Student: The target is RuvC, a crossover junction endodeoxyribonuclease from bacteria.
Target sequence: MAICRILGIDPGSRITGYGIIDVRGTAIDYVDSGCIRLATQLMPQRLMTIHQGIFELVQQYHPQQFAIEAIFVHKNPNSALKLGQARGVAICAAVLSGLSINEYAAKSIKQAVVGKGGADKIQVQHMVKILLNRQGAIQSDAADALAVAITHAHHLQTLACQRPRQTDYWVNGNAS
Starting binder: MAEDVDFSKFKDKGDVAILIEMYQIRTGQSEEEFERNKRLYKQYYEKLLEQGKTSEEIFRFLYNTLFN
Every structure and outcome we discuss is computed, the effects being read from a prediction model's view of the interface, and no experiment has confirmed any of them. True or false: Y44→N/F61→W, one mutation in the binder's helix 2 and one in helix 3, makes it a weaker binder of the target?

Tutor: True, and by a large margin in the prediction; the starting binder remains the incumbent. Its Y44 hydrogen-bonds to the backbone of the target's V113 and lies against M127, I130 and L131, while its F61 packs against M127 and I130. With both mutations, the model no longer places the binder reliably. Asparagine is a small polar side chain, probably a poor match for that apolar patch, but the two mutations came together, so neither can be blamed alone.

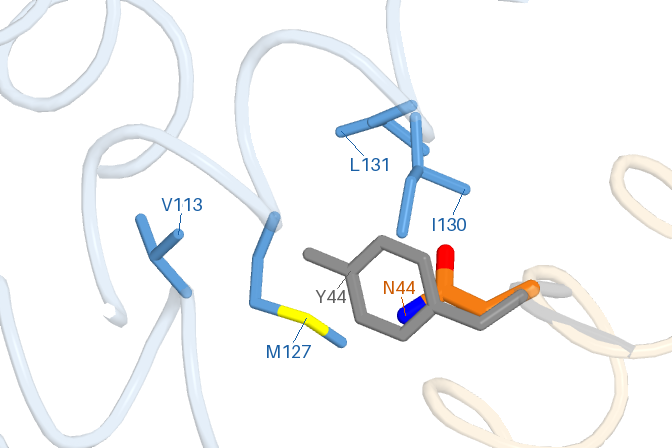
Close-up of Y44→N laid onto the earlier design's pose, with the old side chain gray, the new one orange, and the target's V113, M127, I130 and L131 blue. Each close-up shows one of several predicted models, with close polar atoms joined by dashes; some don't hold up in repeat predictions, and the text doesn't count them.

Student: Would swapping the incumbent for the Q43→A/L66→H candidate improve our hit against the target? Q43 is in helix 2 and L66 in helix 3.

Tutor: No, the prediction is a severe setback, and the incumbent stays. In the incumbent, Q43 only grazes the target's L131, and L66 hydrogen-bonds to K116 through its own backbone. The candidate has no dependable pose, so there are no new contacts to compare. Since any residue has a backbone to offer, losing leucine's side chain doesn't obviously explain the fall, and the contacts leave it open.

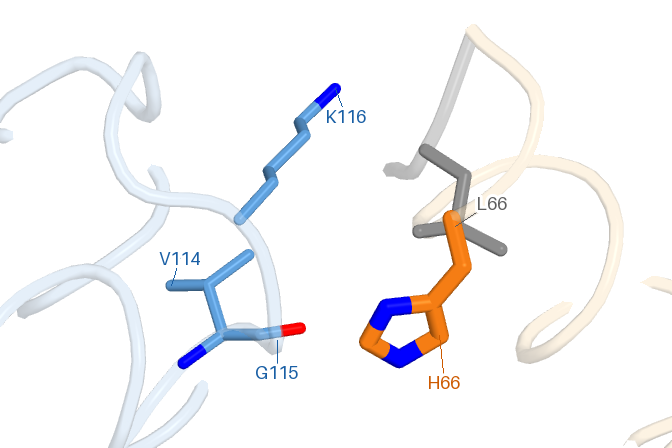
Close-up of L66→H, with the target's V114, G115 and K116 drawn.

Student: Weaker or stronger: the binder with E33→H/L40→G, both in helix 2?

Tutor: Much weaker, by prediction, so the incumbent is unchanged. E33 has no lasting contact with the target at this stage, whereas L40 packs against V114. The candidate's binding pose can't be trusted. Glycine has no side chain to cover V114, which may be part of the problem, though E33→H was changed at the same time.

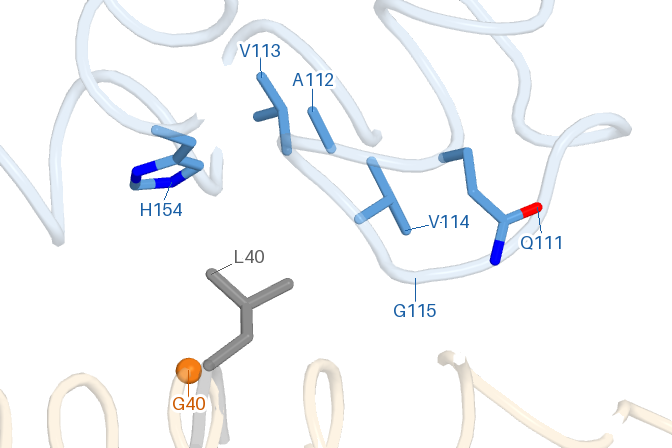
Close-up of L40→G laid onto the earlier design's pose, with the target's Q111, A112, V113, V114, G115 and H154 drawn.

Student: Should Y44→D/F67→M be avoided? That's helix 2 again, plus a position near the end of helix 3.

Tutor: Yes, predicted binding drops sharply, and the starting binder is still the incumbent. Y44 is the residue that bonds to V113's backbone and covers M127, I130 and L131; F67 merely brushes K116. Again the model finds no convincing placement. Aspartate would bring a negative charge to an apolar patch, a likely mismatch, though the pairing with F67→M keeps that from being proven.

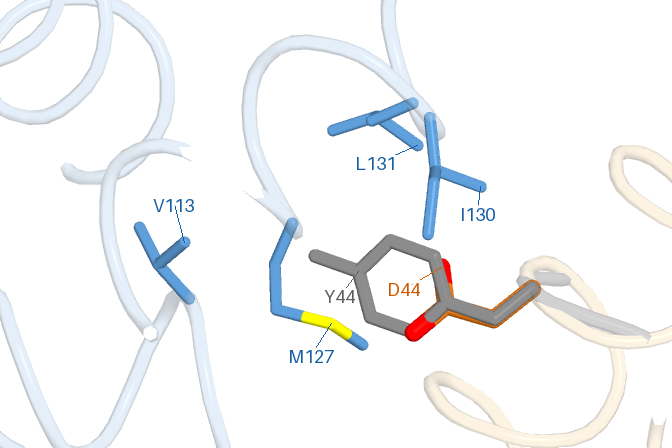
Close-up of Y44→D laid onto the earlier design's pose, with the target's V113, M127, I130 and L131 drawn.

Student: True or false: I18→R/R36→Q makes the binder a weaker binder of the target? I18 is in helix 1 and R36 in helix 2.

Tutor: False; it is predicted to become a stronger binder, and both mutations carry forward into a new incumbent. Position 18 has no firm contact with the target before or after. Position 36 had none as arginine, and as glutamine it lightly touches T158. The clearer gain is at an unchanged residue: the binder's Q29 now hydrogen-bonds to the target's Q111. How the mutations lead to that isn't evident from the contacts.

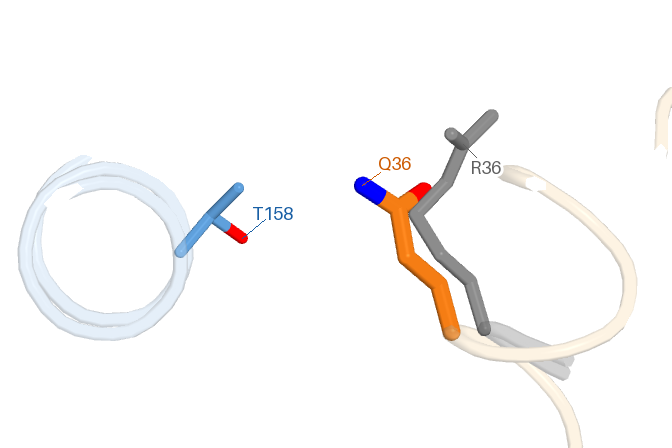
Close-up of R36→Q, with the target's T158 drawn.

Student: Would swapping the incumbent for the E32→M/F61→L candidate improve our hit against the target? These are in helices 2 and 3.

Tutor: No, it's a predicted setback, and the incumbent holds. F61 now packs against the target's H126, M127 and I130; as leucine, it only skims H126 and I130. E32's faint contact with T158 disappears with methionine. Leucine is apolar too, but smaller and not aromatic, so it probably fills this site less well. E32→M may also contribute.

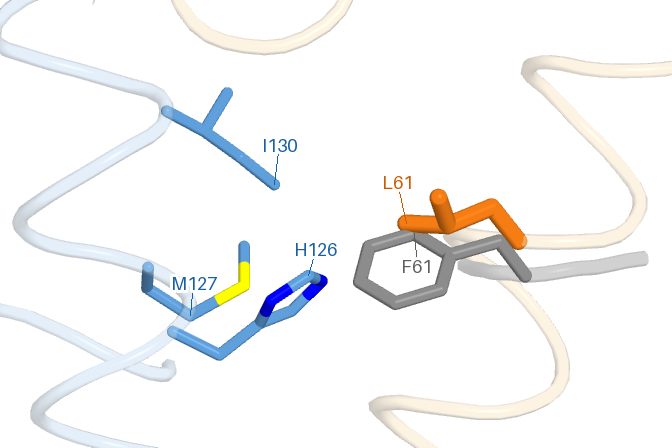
Close-up of F61→L, with the target's H126, M127 and I130 drawn.

Student: Weaker or stronger: the binder with E32→D/Q43→E, both in helix 2?

Tutor: Much weaker, in the model's estimate, so nothing is carried forward. In the incumbent, E32 just reaches T158 and Q43 packs against L131. The candidate yields no trustworthy pose. E32→D keeps the charge on a shorter side chain, while Q43→E adds a charge beside an apolar residue. Neither change clearly accounts for so large a fall, and the pair can't be separated.

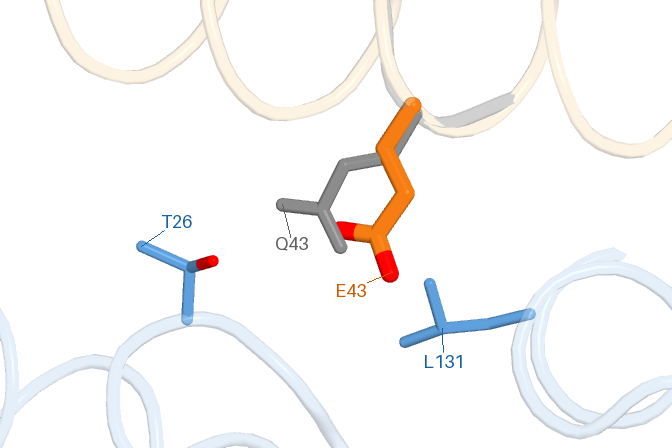
Close-up of Q43→E laid onto the earlier design's pose, with the target's T26 and L131 drawn.

Student: Should A17→P/Y44→V be avoided? The first is in helix 1, the second in helix 2.

Tutor: No, it is predicted to boost binding, and both mutations join the incumbent. Position 17 has no firm target contact either way. At 44, valine gives up tyrosine's hydrogen bond to V113's backbone and its packing on I130, but still packs against M127 and L131. Nearby, L40 gains L131 and Y41 gains M127, while Q43 loses L131 and T65 loses M127. A small apolar side chain seems to suit this patch, in keeping with the poor results for asparagine and aspartate. A17→P could still have a share in the gain.

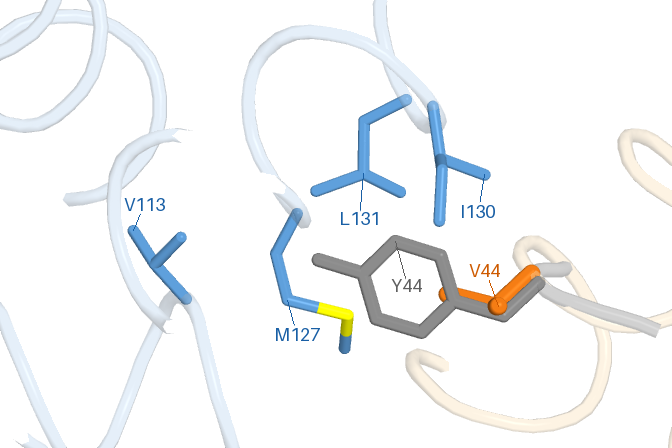
Close-up of Y44→V, with the target's V113, M127, I130 and L131 drawn.

Student: True or false: R39→I/L48→R, both in helix 2, makes the binder a weaker binder of the target?

Tutor: True, it is predicted to become weaker, and the incumbent stays. R39 hydrogen-bonds to the target's T158; isoleucine's apolar side chain cannot, and it finds no firm contact instead. Position 48 still packs against I130 as arginine. Q51 gains a hydrogen bond to N133, but K47 loses its packing on I130. The lost bond at 39 is a plausible cause, not an isolated one.

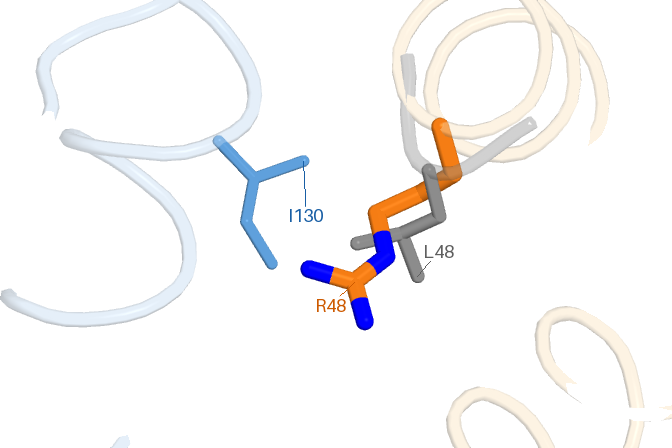
Close-up of L48→R, with the target's I130 drawn.

Student: Would swapping the incumbent for the E32→L/N64→I candidate improve our hit against the target? That's helix 2 and helix 3.

Tutor: No, it's predicted to be a lateral change, so the incumbent is kept. E32 lightly touches T158 and Q162, and leucine keeps only the touch on T158. N64 sits at the edge of Q123's reach, and isoleucine loses even that. With such slight contacts at stake, a flat result is unsurprising.

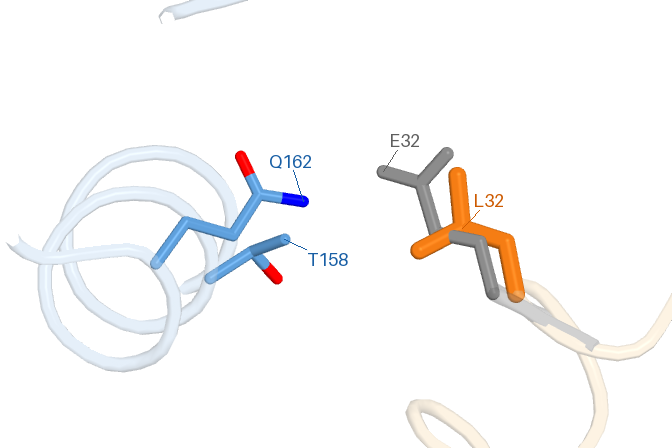
Close-up of E32→L, with the target's T158 and Q162 drawn.

Student: Weaker or stronger: the binder with Q36→I/N37→Q, neighbors in helix 2?

Tutor: Weaker, by prediction; the incumbent remains. N37 hydrogen-bonds to Q111 and to the backbone of G115, and packs on G115. Glutamine keeps the G115 contacts but loses Q111. Isoleucine at 36 packs against Q111, where glutamine had only light touches on Q111, A112 and H154. Around them, Q29 loses its hydrogen bonds to Q111 and G115's backbone, and E33 its packing on Q111, though T65 gains M127. Glutamine's extra length may disturb this polar cluster, but Q36→I could be responsible too.

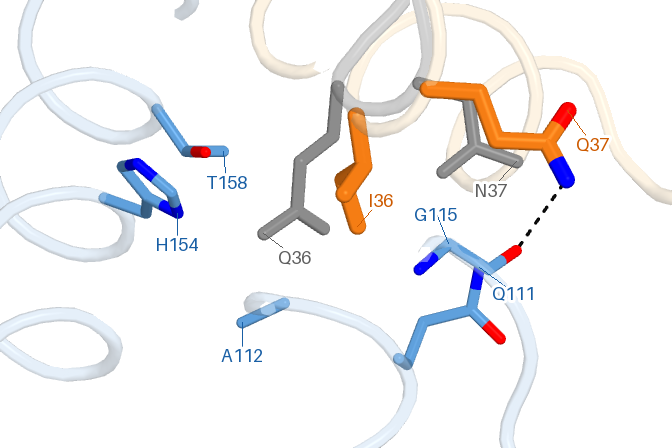
Close-up of Q36→I/N37→Q, with the target's Q111, A112, G115, H154 and T158 drawn.

Student: Should Q29→K/N37→D be avoided? Q29 is in a loop, N37 in helix 2.

Tutor: Yes, predicted binding falls steeply, and the incumbent stands. Lysine at 29 keeps both hydrogen bonds, to Q111 and to G115's backbone. Aspartate at 37 keeps the one to Q111 but loses both contacts with G115, and E33 no longer packs on Q111. Replacing a neutral amide with a negative charge probably costs N37 its fit with G115, although the new charge at 29 can't be ruled out.

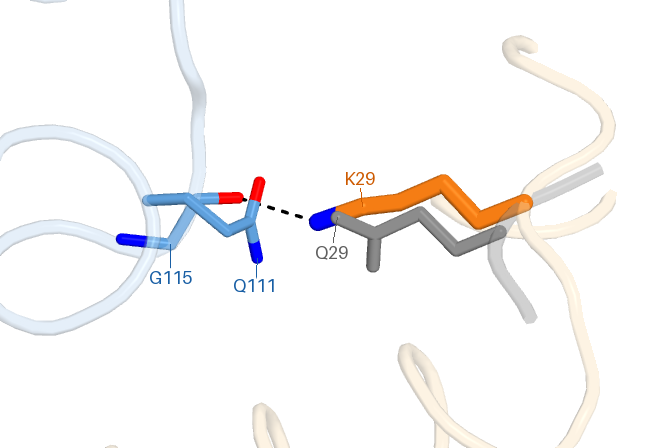
Close-up of Q29→K, with the target's Q111 and G115 drawn.

Student: True or false: R39→T/F61→H, in helices 2 and 3, makes the binder a weaker binder of the target?

Tutor: True, the model expects it to become weaker, and the incumbent doesn't change. Threonine at 39 loses the hydrogen bond to T158. Histidine at 61 gains one to H126 and still packs there, but gives up M127 and I130. Q29 also loses its bond to Q111. Histidine is more polar than phenylalanine, so it is probably less at home against M127 and I130; how much each mutation costs is unknown.

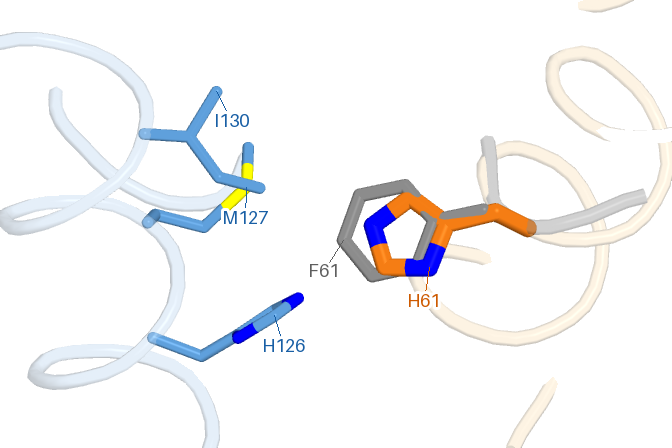
Close-up of F61→H, with the target's H126, M127 and I130 drawn.

Student: Would swapping the incumbent for the E33→Y/L48→E candidate improve our hit against the target? Both are in helix 2.

Tutor: No, it's a lateral change in the prediction, and the incumbent is retained. Tyrosine at 33 packs against Q111 just as glutamate did, and glutamate at 48 still packs against I130. Q51 picks up a hydrogen bond to Q135, with no visible benefit overall. The preserved contacts fit the flat outcome.

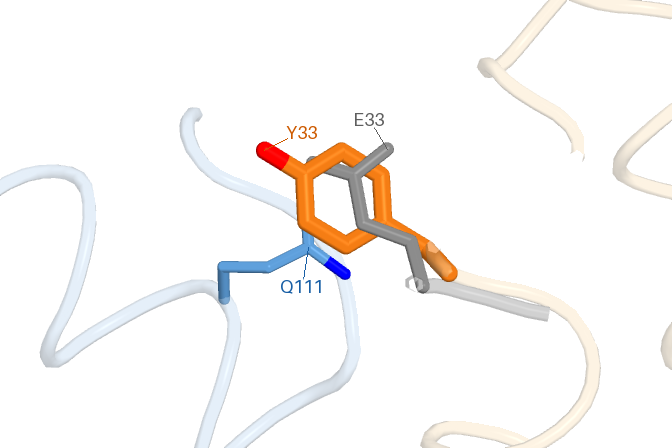
Close-up of E33→Y, with the target's Q111 drawn.

Student: Weaker or stronger: the binder with Y45→F/T54→S, one in helix 2 and one in a loop?

Tutor: Neither, as far as the model can tell, so the incumbent stays. Neither position has a firm target contact before or after. Both mutations are also mild: one removes a hydroxyl, the other a methyl group.

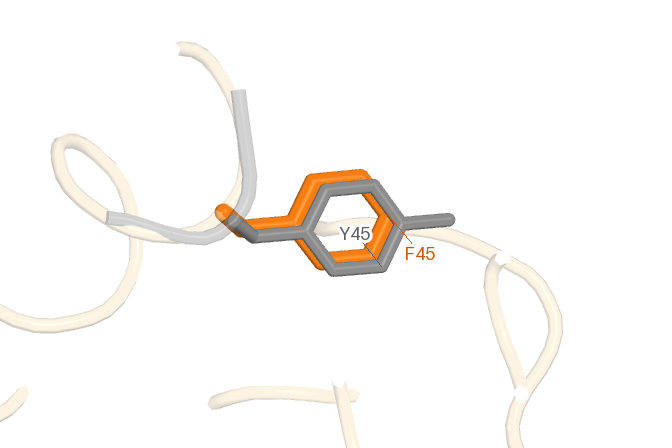
Close-up of Y45→F, with no target residue close enough to be drawn.

Student: Should E32→D/L40→K, both in helix 2, be avoided?

Tutor: Yes, a large loss of binding is predicted, and the incumbent is untouched. L40 packs against V113, V114, M127 and L131. Lysine keeps the first three, adds A112 and hydrogen-bonds to its backbone, but loses L131. E32's light touches on T158 and Q162 vanish with aspartate, and N37 loses its bond to Q111. A positive charge among apolar residues is a likely handicap despite the new bond, with E32→D as a possible accomplice.

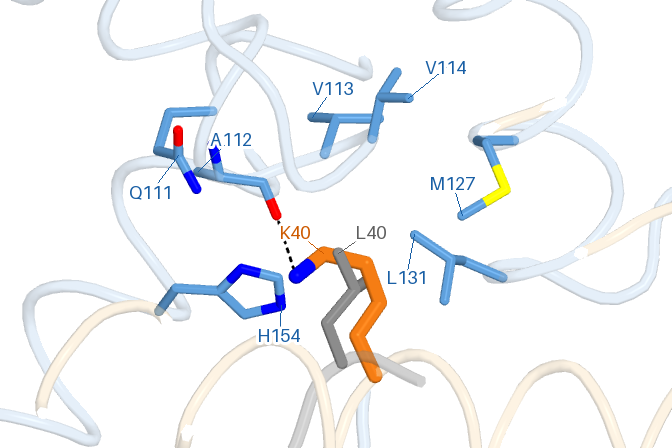
Close-up of L40→K, with the target's Q111, A112, V113, V114, M127, L131 and H154 drawn.

Student: True or false: L40→V/L48→M, again both in helix 2, makes the binder a weaker binder of the target?

Tutor: True, it is predicted to become weaker, and the incumbent survives. Valine at 40 loses V113, V114, M127 and L131, and packs against H154 instead. Methionine at 48 still packs on I130. Valine is apolar but shorter than leucine, so it probably cannot cover the same surface. That makes position 40 the likelier source of the loss, without proving it.

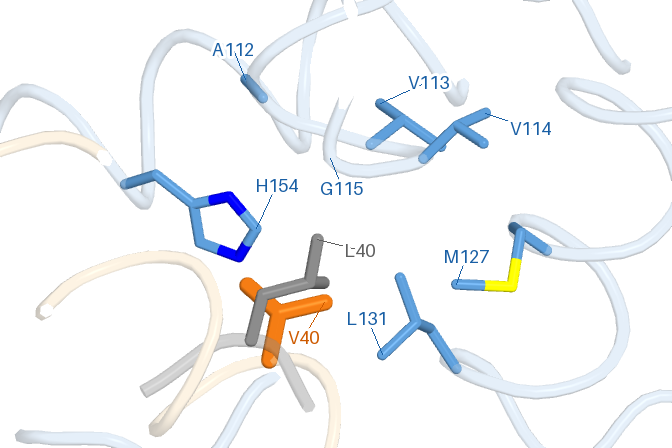
Close-up of L40→V, with the target's A112, V113, V114, G115, M127, L131 and H154 drawn.

Student: Which design ends up best, and what does this target want from a binder?

Tutor: The best is the starting binder plus I18→R, R36→Q, A17→P and Y44→V, predicted to bind far more strongly than the start.
Final binder: MAEDVDFSKFKDKGDVPRLIEMYQIRTGQSEEEFEQNKRLYKQVYEKLLEQGKTSEEIFRFLYNTLFN

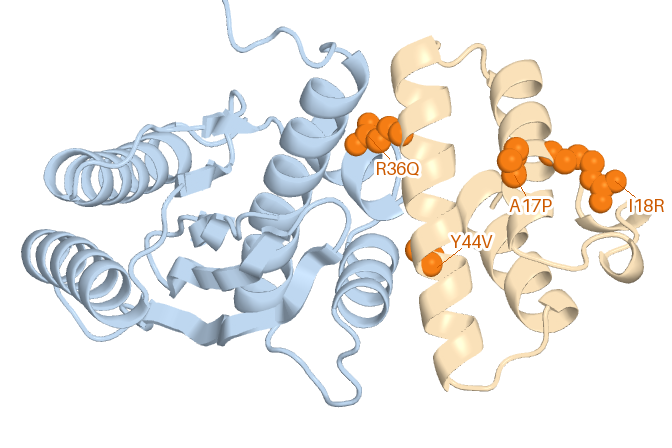
The whole final complex, with the target pale blue, the binder pale orange, and the side chains that differ from the start shown as orange spheres.

Student: And the lessons, position by position?

Tutor: The predictions favor an apolar core facing the target's V113, V114, M127, I130 and L131. Position 40 looks best as leucine: glycine, lysine and valine all came with losses. Position 44 favors a compact apolar valine over tyrosine, and asparagine and aspartate there are best avoided. Position 61 favors phenylalanine, since tryptophan, leucine and histidine all sat in weaker candidates. Y41 belongs to this core too, packing on V114 and M127 and bonding to V114's backbone, but it was never varied.

Around the core, the target wants well-matched polar groups. N37 appears to need its neutral, short amide to serve Q111 and G115, as glutamine and aspartate both came with losses. Q29 supports the same spot, and R39 is worth keeping for its bond to T158. Position 48 looks more forgiving: glutamate was neutral in its pair, and arginine and methionine kept the contact with I130 even in weaker candidates. Position 33 accepted tyrosine in that same neutral pair.

So the predictions advise against putting charge or polarity into the apolar core, trimming L40, or disturbing N37. Nearly every mutation was tested in a pair, so these are leanings, and single changes would be needed to settle them.